Researcher: The site on this CHRD domain-containing protein mixes histidines and small polar residues with scattered hydrophobic side chains, across strands and loops. An antibody Fv has to cover the greasy parts while satisfying the polar groups it takes away from water.

The target is: MKRALTVFALAASTLVAATSQAAPVYYRAVASGPAEDIPNGSPGSSVAAFEIDDLTLRAEVPFRDLSSPTISAHIHCCTVDAFRGVAPVAIPFLDFPLQVTAGMYSAAFDLGDPAVYDPDFLAANGGTPQLASGALINAFNGNQAYVNIHSTAYPGGEIRGFAVAAPIPEPATWAMMGLGLGMLALLAQRRFTPRPRLAK

The starting Fv is: VH: QITLKESGPTLVKPTQTLTLTCTFSGFSLNGEDAVVSWIRQPPGKALEWLASIYYNDLAFYNPSLKSRLTVTKDTSKNQVVLTMTNMDPVDTATYYCAREDDKGLAYWGQGTLVTVSS VL: DIQMTQSPSSLSTSVGDRVTITCRASQDIIKFLAWYQQKPGKAPKLLIYDASKLQSGVASRFSGSGSGTDFTFTISSLQPEDVATYFCQQLKTGYNTFGQGTKLEIK

Computed backbone of the complex, before any changes:
Amino acid sequence: MKRALTVFALAASTLVAATSQAAPVYYRAVASGPAEDIPNGSPGSSVAAFEIDDLTLRAEVPFRDLSSPTISAHIHCCTVDAFRGVAPVAIPFLDFPLQVTAGMYSAAFDLGDPAVYDPDFLAANGGTPQLASGALINAFNGNQAYVNIHSTAYPGGEIRGFAVAAPIPEPATWAMMGLGLGMLALLAQRRFTPRPRLAK
Amino acid sequence: QITLKESGPTLVKPTQTLTLTCTFSGFSLNGEDAVVSWIRQPPGKALEWLASIYYNDLAFYNPSLKSRLTVTKDTSKNQVVLTMTNMDPVDTATYYCAREDDKGLAYWGQGTLVTVSS
Amino acid sequence: DIQMTQSPSSLSTSVGDRVTITCRASQDIIKFLAWYQQKPGKAPKLLIYDASKLQSGVASRFSGSGSGTDFTFTISSLQPEDVATYFCQQLKTGYNTFGQGTKLEIK
């Protein structure tokens, strides 16, 4: 009797765990110059979309009307307070379009892979992707992580936006995002393959 | 407290390669704010921007000198290295490294005079 | 690349006078211009950023104005310690060139 109840309880626990992992979480970040830690008058904008599905972070970062050419972009984490302050780089956008004032960035990050994190962020968060992903996801949910686009005139950041939980999009919107991300990634590869020489 | 200091030879012969090192503290080249620039000034003359380097190794070079310049960084040592080939007496100048932010070059090293002569 | 042309190349004036230095960019740099003061034997000091914003710890007699291609630096009342060379620099393109400088002296 006691052994049969234990086996049934373990099976029930397994089923509950599986159902708790079914839903991705969506975020939006409205990036602007006024949202920078030291506000600026940049006309640049981005409405970035993020999806966290278990340990997969997907990003869609359209941007336009920057005052100066791009030099980098990242997710920064983790500010002490929601919607304010500064934080170091957490996830660099290594293939982000450079030397442009408008474009599109699409990527997927395996948050279980230590290589997706800035090394200092990884070290500061226990040195493992398990601990770093937990810190990052908590900050997304706490409005303590932001996307930042840096440019030649604003090396500290031209525009930024904190991640905010977003409603689940309609099914047709999902299909458009998937098609749009794939199409833009292919087009971006063709347009951005010739790059400035990197300093050695 | 942000500081930068230039180091390297003070006397170089014509045709030799100059290598200067900028050692800094109080910030990191981890990408957030890490832009280091090299500027030179011949005695009694104007400032001349040479090169800038970002945390992601993106570098910008003065177009008139680009074939002679290389800038690299070593994040583990908090150093940026400038290499300038085929030195000539007209390259005699004080060489500065500086940290750039959104305001411009707010932090400068003291400079090092490099004399190019036989 | 963007060339920066300063005027005048030198200026001699009296304590208490208003000083005006101009800087012209060969292309539109919006407001991405800085002004520096350099005293003999010293590294340059940032005075003005974003064409018109005063750096922390800089005296209020220093000011800047302009946008686009034409910029002006002003000392409202010249003091003896303001004897220096002044430089503009564009910061829009990453090819951050300087003007040729303006040497300021007291008569």

Modeller: Both the structures and the shifts in binding are computed predictions for each variant, not measurements. Numbering runs sequentially along each chain, without an antibody scheme.

At the start, VH Tyr54, Leu58 and Phe60 gather around target Ile71, whose backbone hydrogen-bonds to VH Asn56. VH Glu32 and Tyr55 hydrogen-bond to target His76 and His74, respectively. Both VH and VL meet the target loop from Thr152 to Gly156.

Researcher: What happens with VH p.Ala59Lys / VL p.Thr93Gly?

Modeller: Predicted binding is greatly reduced, so the starting design remains the running best. VH Ala59, in CDR-H2, has no stable contact, and VL Thr93, in CDR-L3, only grazes target Thr152. The variant cannot be placed reliably on the target. Glycine may loosen its loop, or lysine may disturb CDR-H2, but the effects cannot be separated.

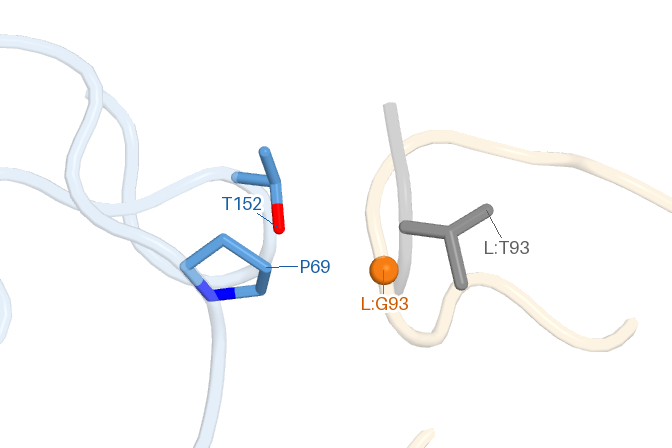
VL p.Thr93Gly near target Pro69 and Thr152, with the old residue gray, the new one orange and the target blue. Dashes in these pictures mark polar contacts in a single prediction; only those that persist from model to model count as bonds in the text.

Researcher: And VL p.Ile30Asn, in CDR-L1?

Modeller: It is expected to enhance affinity and is carried forward in the running best. Isoleucine rests against target Ser67, whereas asparagine only brushes it, so added contact does not explain the gain. A polar amide may suit the surroundings of a serine better than a branched hydrocarbon does.

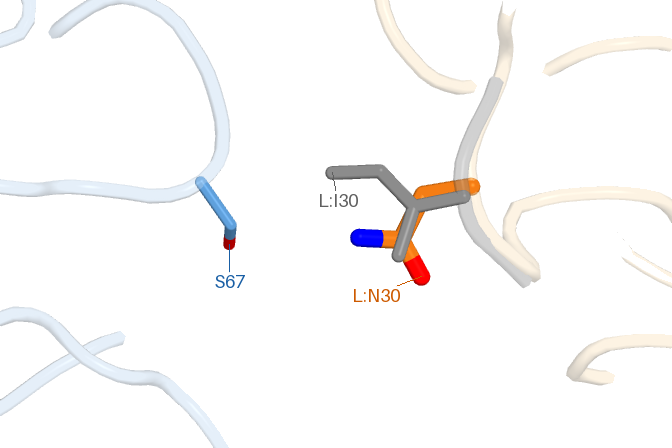
VL p.Ile30Asn beside target Ser67.

Researcher: What does VL p.Gly94Gln do in CDR-L3?

Modeller: It is predicted to destabilize the complex severely and is dropped. Glycine lies just within reach of target Thr152, and with glutamine no dependable binding arrangement emerges. There may be too little room for a side chain, or the loop may need backbone angles that glycine adopts most easily.

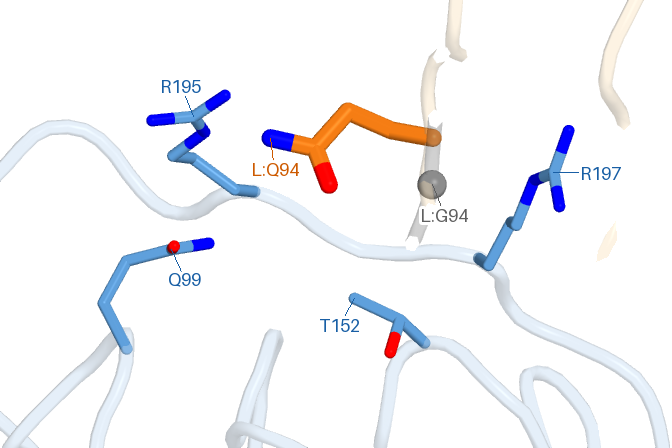
VL p.Gly94Gln with target Gln99, Thr152, Arg195 and Arg197.

Researcher: How about VH p.Asp102Phe, in CDR-H3?

Modeller: Predicted binding is sharply reduced, and aspartate stays. It lies against target Tyr154 and hydrogen-bonds to the backbone of target Gly156, while the phenylalanine variant has no convincing placement. The ring is bulkier, uncharged and unable to make that bond, and any of these differences could matter.

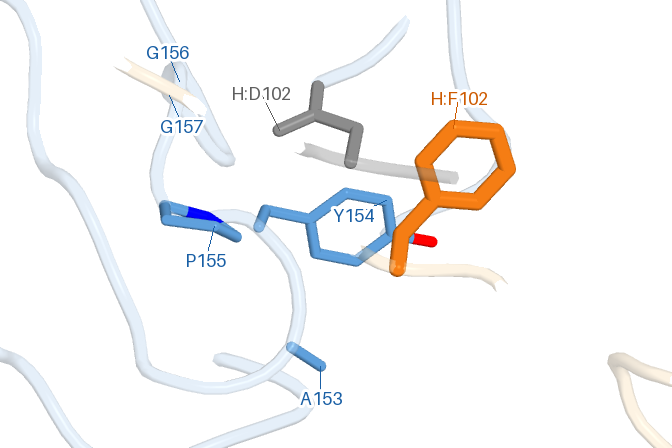
VH p.Asp102Phe beside the target stretch from Ala153 to Gly157.

Researcher: What about VL p.Gly94Ser?

Modeller: This is expected to reduce affinity greatly, so it is not kept. Serine retains glycine's faint contact with target Thr152 and also skims target Ile71 and Gln99, without firm packing or a hydrogen bond. Since both a small and a long side chain are costly, I infer that glycine's backbone freedom or minimal size is important.

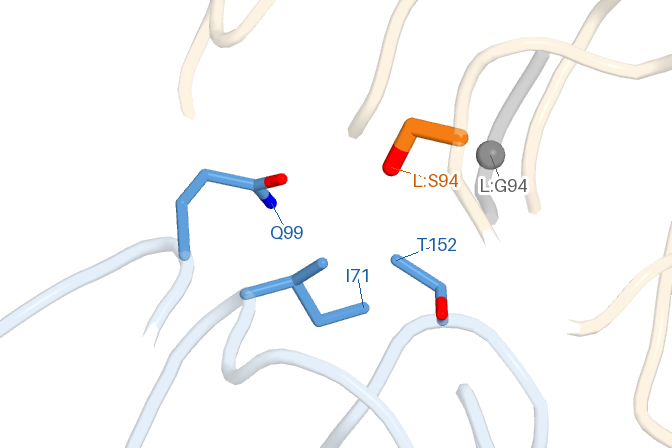
VL p.Gly94Ser among target Ile71, Gln99 and Thr152.

Researcher: How does VL p.Asn30Lys compare with the running best?

Modeller: Predicted binding is essentially unchanged, and asparagine is retained. Lysine sits more fully against target Ser67 than asparagine does, with no evident benefit. Isoleucine also packs there, so polarity seems to count for more at this position than closeness to the serine.

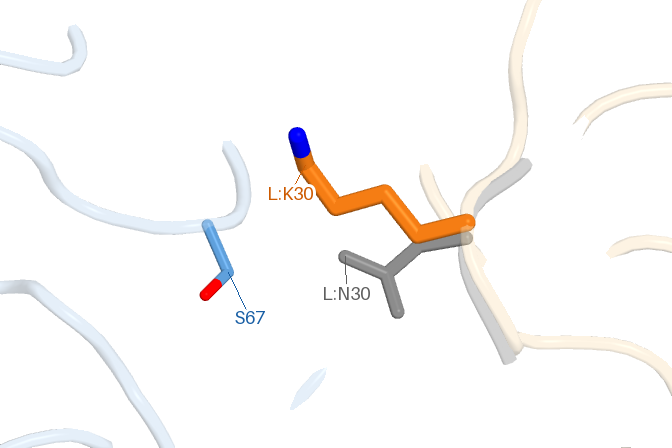
VL p.Asn30Lys next to target Ser67.

Researcher: And VL p.Asn30Met / p.Phe32Leu together?

Modeller: The pair is predicted to destabilize the complex strongly and is set aside. In CDR-L1, Asn30 hardly reaches target Ser67, but Phe32 spans target Ser67, Ala153 and Tyr154. The variant has no trustworthy bound structure. Leucine probably cannot replace the broad, flat ring, though returning a hydrophobic residue to VL position 30 may contribute.

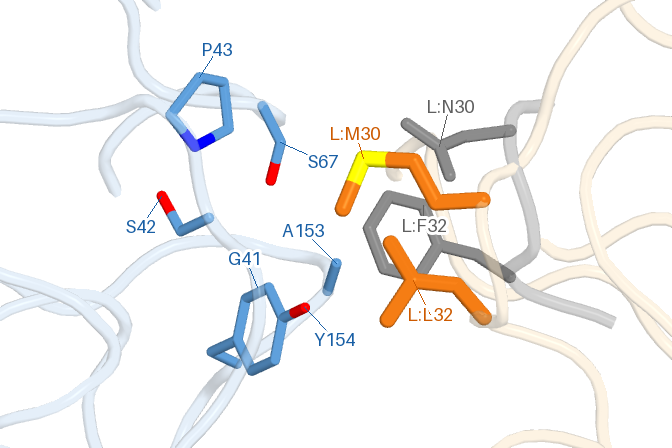
VL p.Asn30Met / p.Phe32Leu with target residues including Ser67, Ala153 and Tyr154.

Researcher: What follows from VH p.Gly31Asp / p.Asp102Ser?

Modeller: Predicted binding is much reduced, and neither change is kept. VH Gly31, in CDR-H1, makes no lasting contact, while VH Asp102 engages target Tyr154 and Gly156. How the variant would sit is unresolved. Serine removes a charge and shortens the reach of CDR-H3 there, but replacing glycine with aspartate could equally strain CDR-H1.

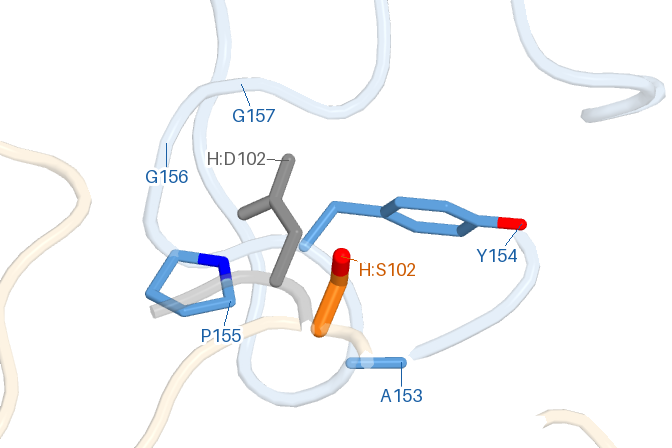
VH p.Asp102Ser alongside target Ala153 through Gly157.

Researcher: What about VH p.Tyr54Trp / VL p.Thr93Gln?

Modeller: Together they are expected to reduce affinity substantially, so the running best stands. VH Tyr54, in CDR-H2, leans on target Ile71, and VL Thr93 is at the fringe of target Thr152. The new contacts are too uncertain to describe. The larger indole might crowd the cluster around target Ile71, although glutamine could also upset CDR-L3.

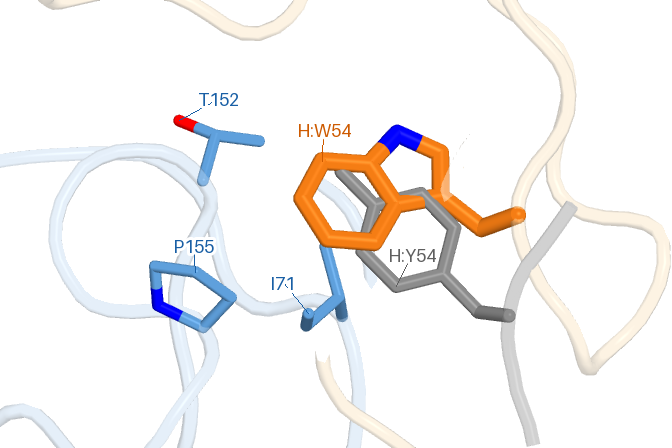
VH p.Tyr54Trp with target Ile71, Thr152 and Pro155.

Researcher: And VH p.Asp101Ala / p.Lys103Arg, in CDR-H3?

Modeller: Predicted binding is greatly improved, and both changes join VL Asn30 in the running best. VH Asp101 grazes target Pro155, whereas alanine has no persistent contact. VH Lys103 has none either, but arginine hydrogen-bonds to the backbone of target Ala153 and packs against target Ala153 and Tyr154. Its flat guanidinium group is well suited to donating to a carbonyl while lying beside an aromatic ring.

The Fv also shifts. VH Tyr54 gains packing with target Thr152 and Pro155, and VH Tyr55 gains a hydrogen bond to target Ser72, while VH Asp102 loses its hold on target Tyr154 and Gly156. Arginine's contacts, the removal of a negative charge and the repositioning may all contribute, so neither change gets the credit alone.

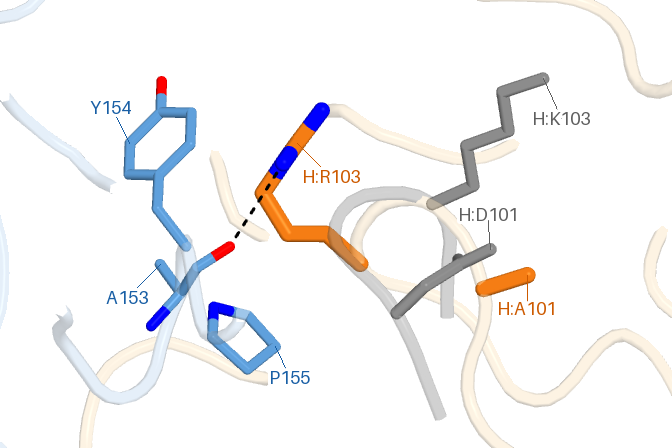
VH p.Asp101Ala / p.Lys103Arg beside target Ala153, Tyr154 and Pro155.

Researcher: How does VH p.Leu58Asn / p.Arg103Tyr fare?

Modeller: It is predicted to destabilize the complex greatly and is discarded. VH Leu58, in CDR-H2, gives target Ile71 a hydrophobic partner, and VH Arg103 holds target Ala153 and Tyr154. With both replaced, no clear binding mode appears. Asparagine is a poor match for isoleucine, and tyrosine lacks arginine's charge and flexible reach, so either could be responsible.

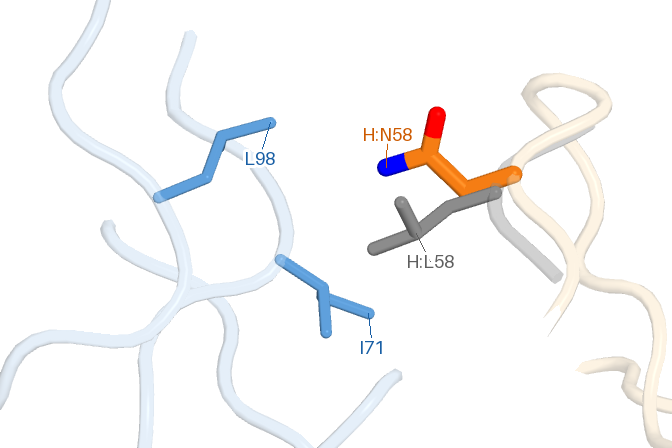
VH p.Leu58Asn overlaid on the earlier design's pose, near target Ile71 and Leu98.

Researcher: What does VH p.Asp33Ser do in CDR-H1?

Modeller: Predicted binding is heavily reduced, so aspartate remains. It only brushes target Pro155 and Gly156, yet the serine variant cannot be positioned with confidence. Such light contacts do not explain the loss. The carboxylate may help organize the binder's own loops.

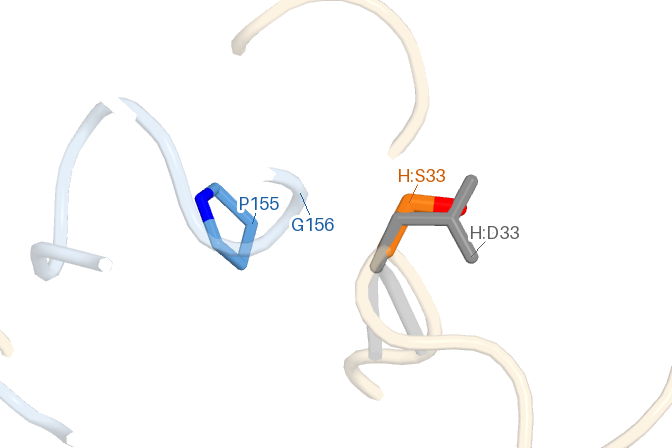
VH p.Asp33Ser near target Pro155 and Gly156.

Researcher: And VL p.Asn30Gly / p.Phe32Asn?

Modeller: That combination is expected to reduce affinity sharply and is not adopted. It removes both the amide near target Ser67 and the ring covering target Ser67, Ala153 and Tyr154, leaving no credible bound arrangement. This again suggests a need for VL Phe32, but VL position 30 changes alongside it in both variants, and glycine could loosen CDR-L1.

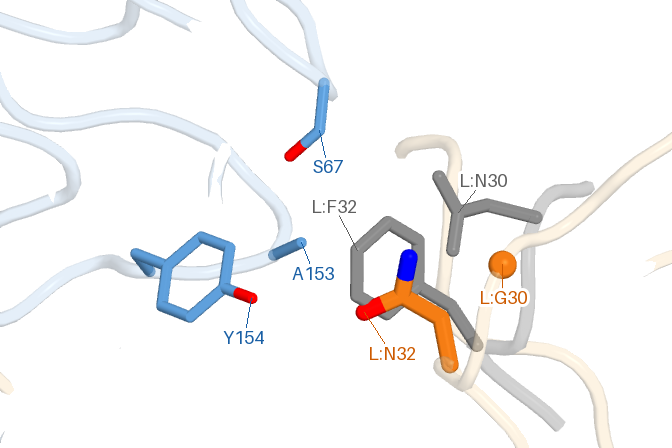
VL p.Asn30Gly / p.Phe32Asn with target Ser67, Ala153 and Tyr154.

Researcher: What is the effect of VH p.Glu100Lys, in CDR-H3?

Modeller: It is predicted to destabilize the complex severely, and glutamate is kept. The original side chain has only marginal contact with target Thr152, and the lysine variant's placement is uncertain. No salt bridge to the target accounts for this. Reversing the charge near VH Arg103 might alter the loop's shape.

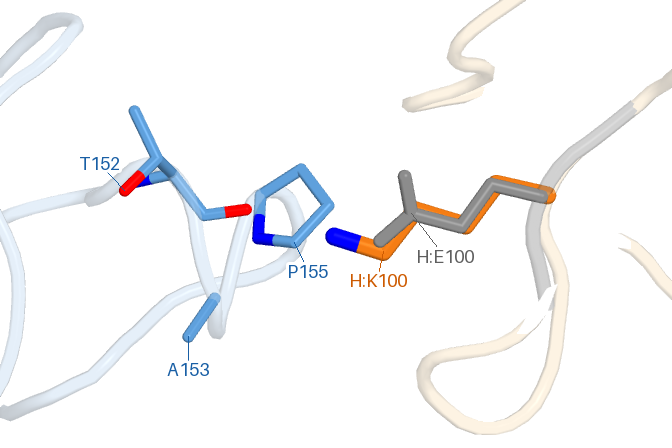
VH p.Glu100Lys superimposed on the earlier design's pose, with target Thr152, Ala153 and Pro155.

Researcher: How about VL p.Leu91Phe, in CDR-L3?

Modeller: Predicted binding is reduced, though less drastically, and leucine stays. Both side chains make only glancing contact with target Thr152 and Ala153, so the contacts do not distinguish them. The ring adds bulk without new packing on the target and may fit less well within the Fv.

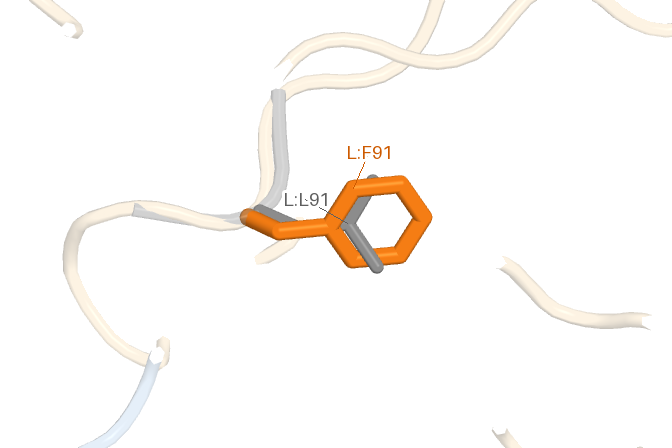
VL p.Leu91Phe, with no target residue close enough to be drawn.

Researcher: What happens with VL p.Gly94Leu?

Modeller: It is expected to reduce affinity greatly, so glycine is retained. Glycine's slight touch on target Thr152 gives way to a complex with no well-defined geometry. Glutamine, serine and leucine differ in size and polarity but all cost heavily, which points to a tight space or a turn that needs glycine.

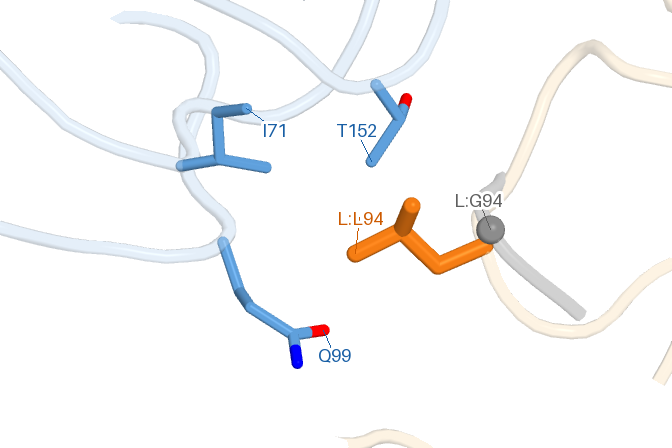
VL p.Gly94Leu laid onto the earlier design's pose, near target Ile71, Gln99 and Thr152.

Researcher: And VL p.Lys31Phe / p.Lys92Leu?

Modeller: Predicted binding is strongly reduced, and the running best stands. VL Lys31, in CDR-L1, just reaches target Tyr154, while VL Lys92, in CDR-L3, hydrogen-bonds through its backbone to target Thr152. The variant has no reliable orientation. Leucine could in principle keep a backbone bond, so swapping two charged residues for hydrophobic ones may act indirectly, through loop shape or overall charge.

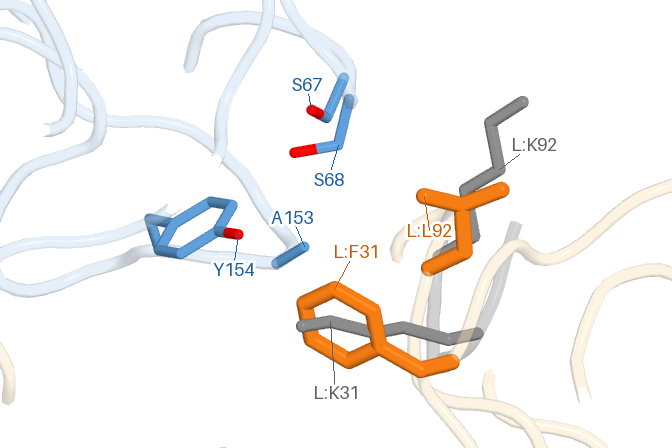
VL p.Lys31Phe / p.Lys92Leu with target Ser67, Ser68, Ala153 and Tyr154.

Researcher: Which design comes out best overall?

Modeller: The one carrying VH p.Asp101Ala / p.Lys103Arg and VL p.Ile30Asn. Its predicted binding is greatly improved over the start, and its interface is modelled with confidence.

Its sequence is: VH: QITLKESGPTLVKPTQTLTLTCTFSGFSLNGEDAVVSWIRQPPGKALEWLASIYYNDLAFYNPSLKSRLTVTKDTSKNQVVLTMTNMDPVDTATYYCAREADRGLAYWGQGTLVTVSS VL: DIQMTQSPSSLSTSVGDRVTITCRASQDINKFLAWYQQKPGKAPKLLIYDASKLQSGVASRFSGSGSGTDFTFTISSLQPEDVATYFCQQLKTGYNTFGQGTKLEIK

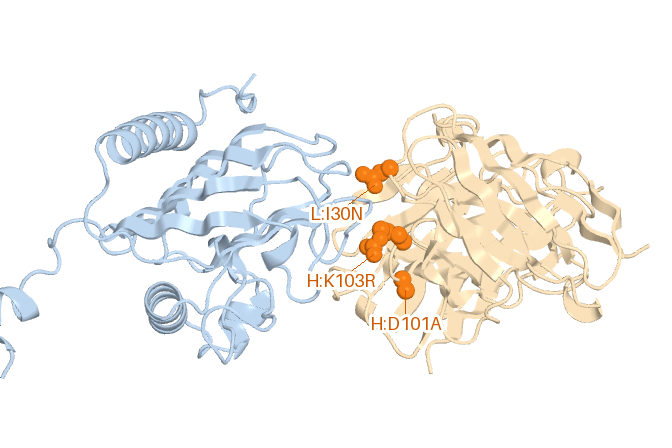
The whole final complex, with the target pale blue, the binder pale orange and the side chains that differ from the start as orange spheres.

Researcher: So what does this target want from a binder?

Modeller: On the target's strands, the predictions favor hydrophobic cover bordered by hydrogen bonds. VH Tyr54 and Leu58 cover target Ile71, and VH Asn56 bonds to its backbone. VH Tyr55 bonds to target Ser72 and His74, while the acidic VH Glu32 bonds to target His74 and His76 and rests against target His150.

Along the target's loops, they favor broad, flat side chains and hydrogen bonds involving backbone. VH Arg103 and VL Phe32 share target Ala153 and Tyr154, VH Val35 and Tyr54 meet target Pro155, and VH Phe60 covers target Gln99 and Thr152, with the VL Lys92 backbone bonding to that threonine. These preferences rest on modelled contacts and, in some cases, paired changes.

Single changes favor a polar residue at VL position 30, glycine at VL 94 and leucine over phenylalanine at VL 91. They argue against serine at VH 33, lysine at VH 100 and, at least before the Fv shifts, phenylalanine at VH 102, all of which replace acidic residues. Above all, avoid assuming that a lightly contacting residue is free to change, because several of the large predicted losses arise at just such positions.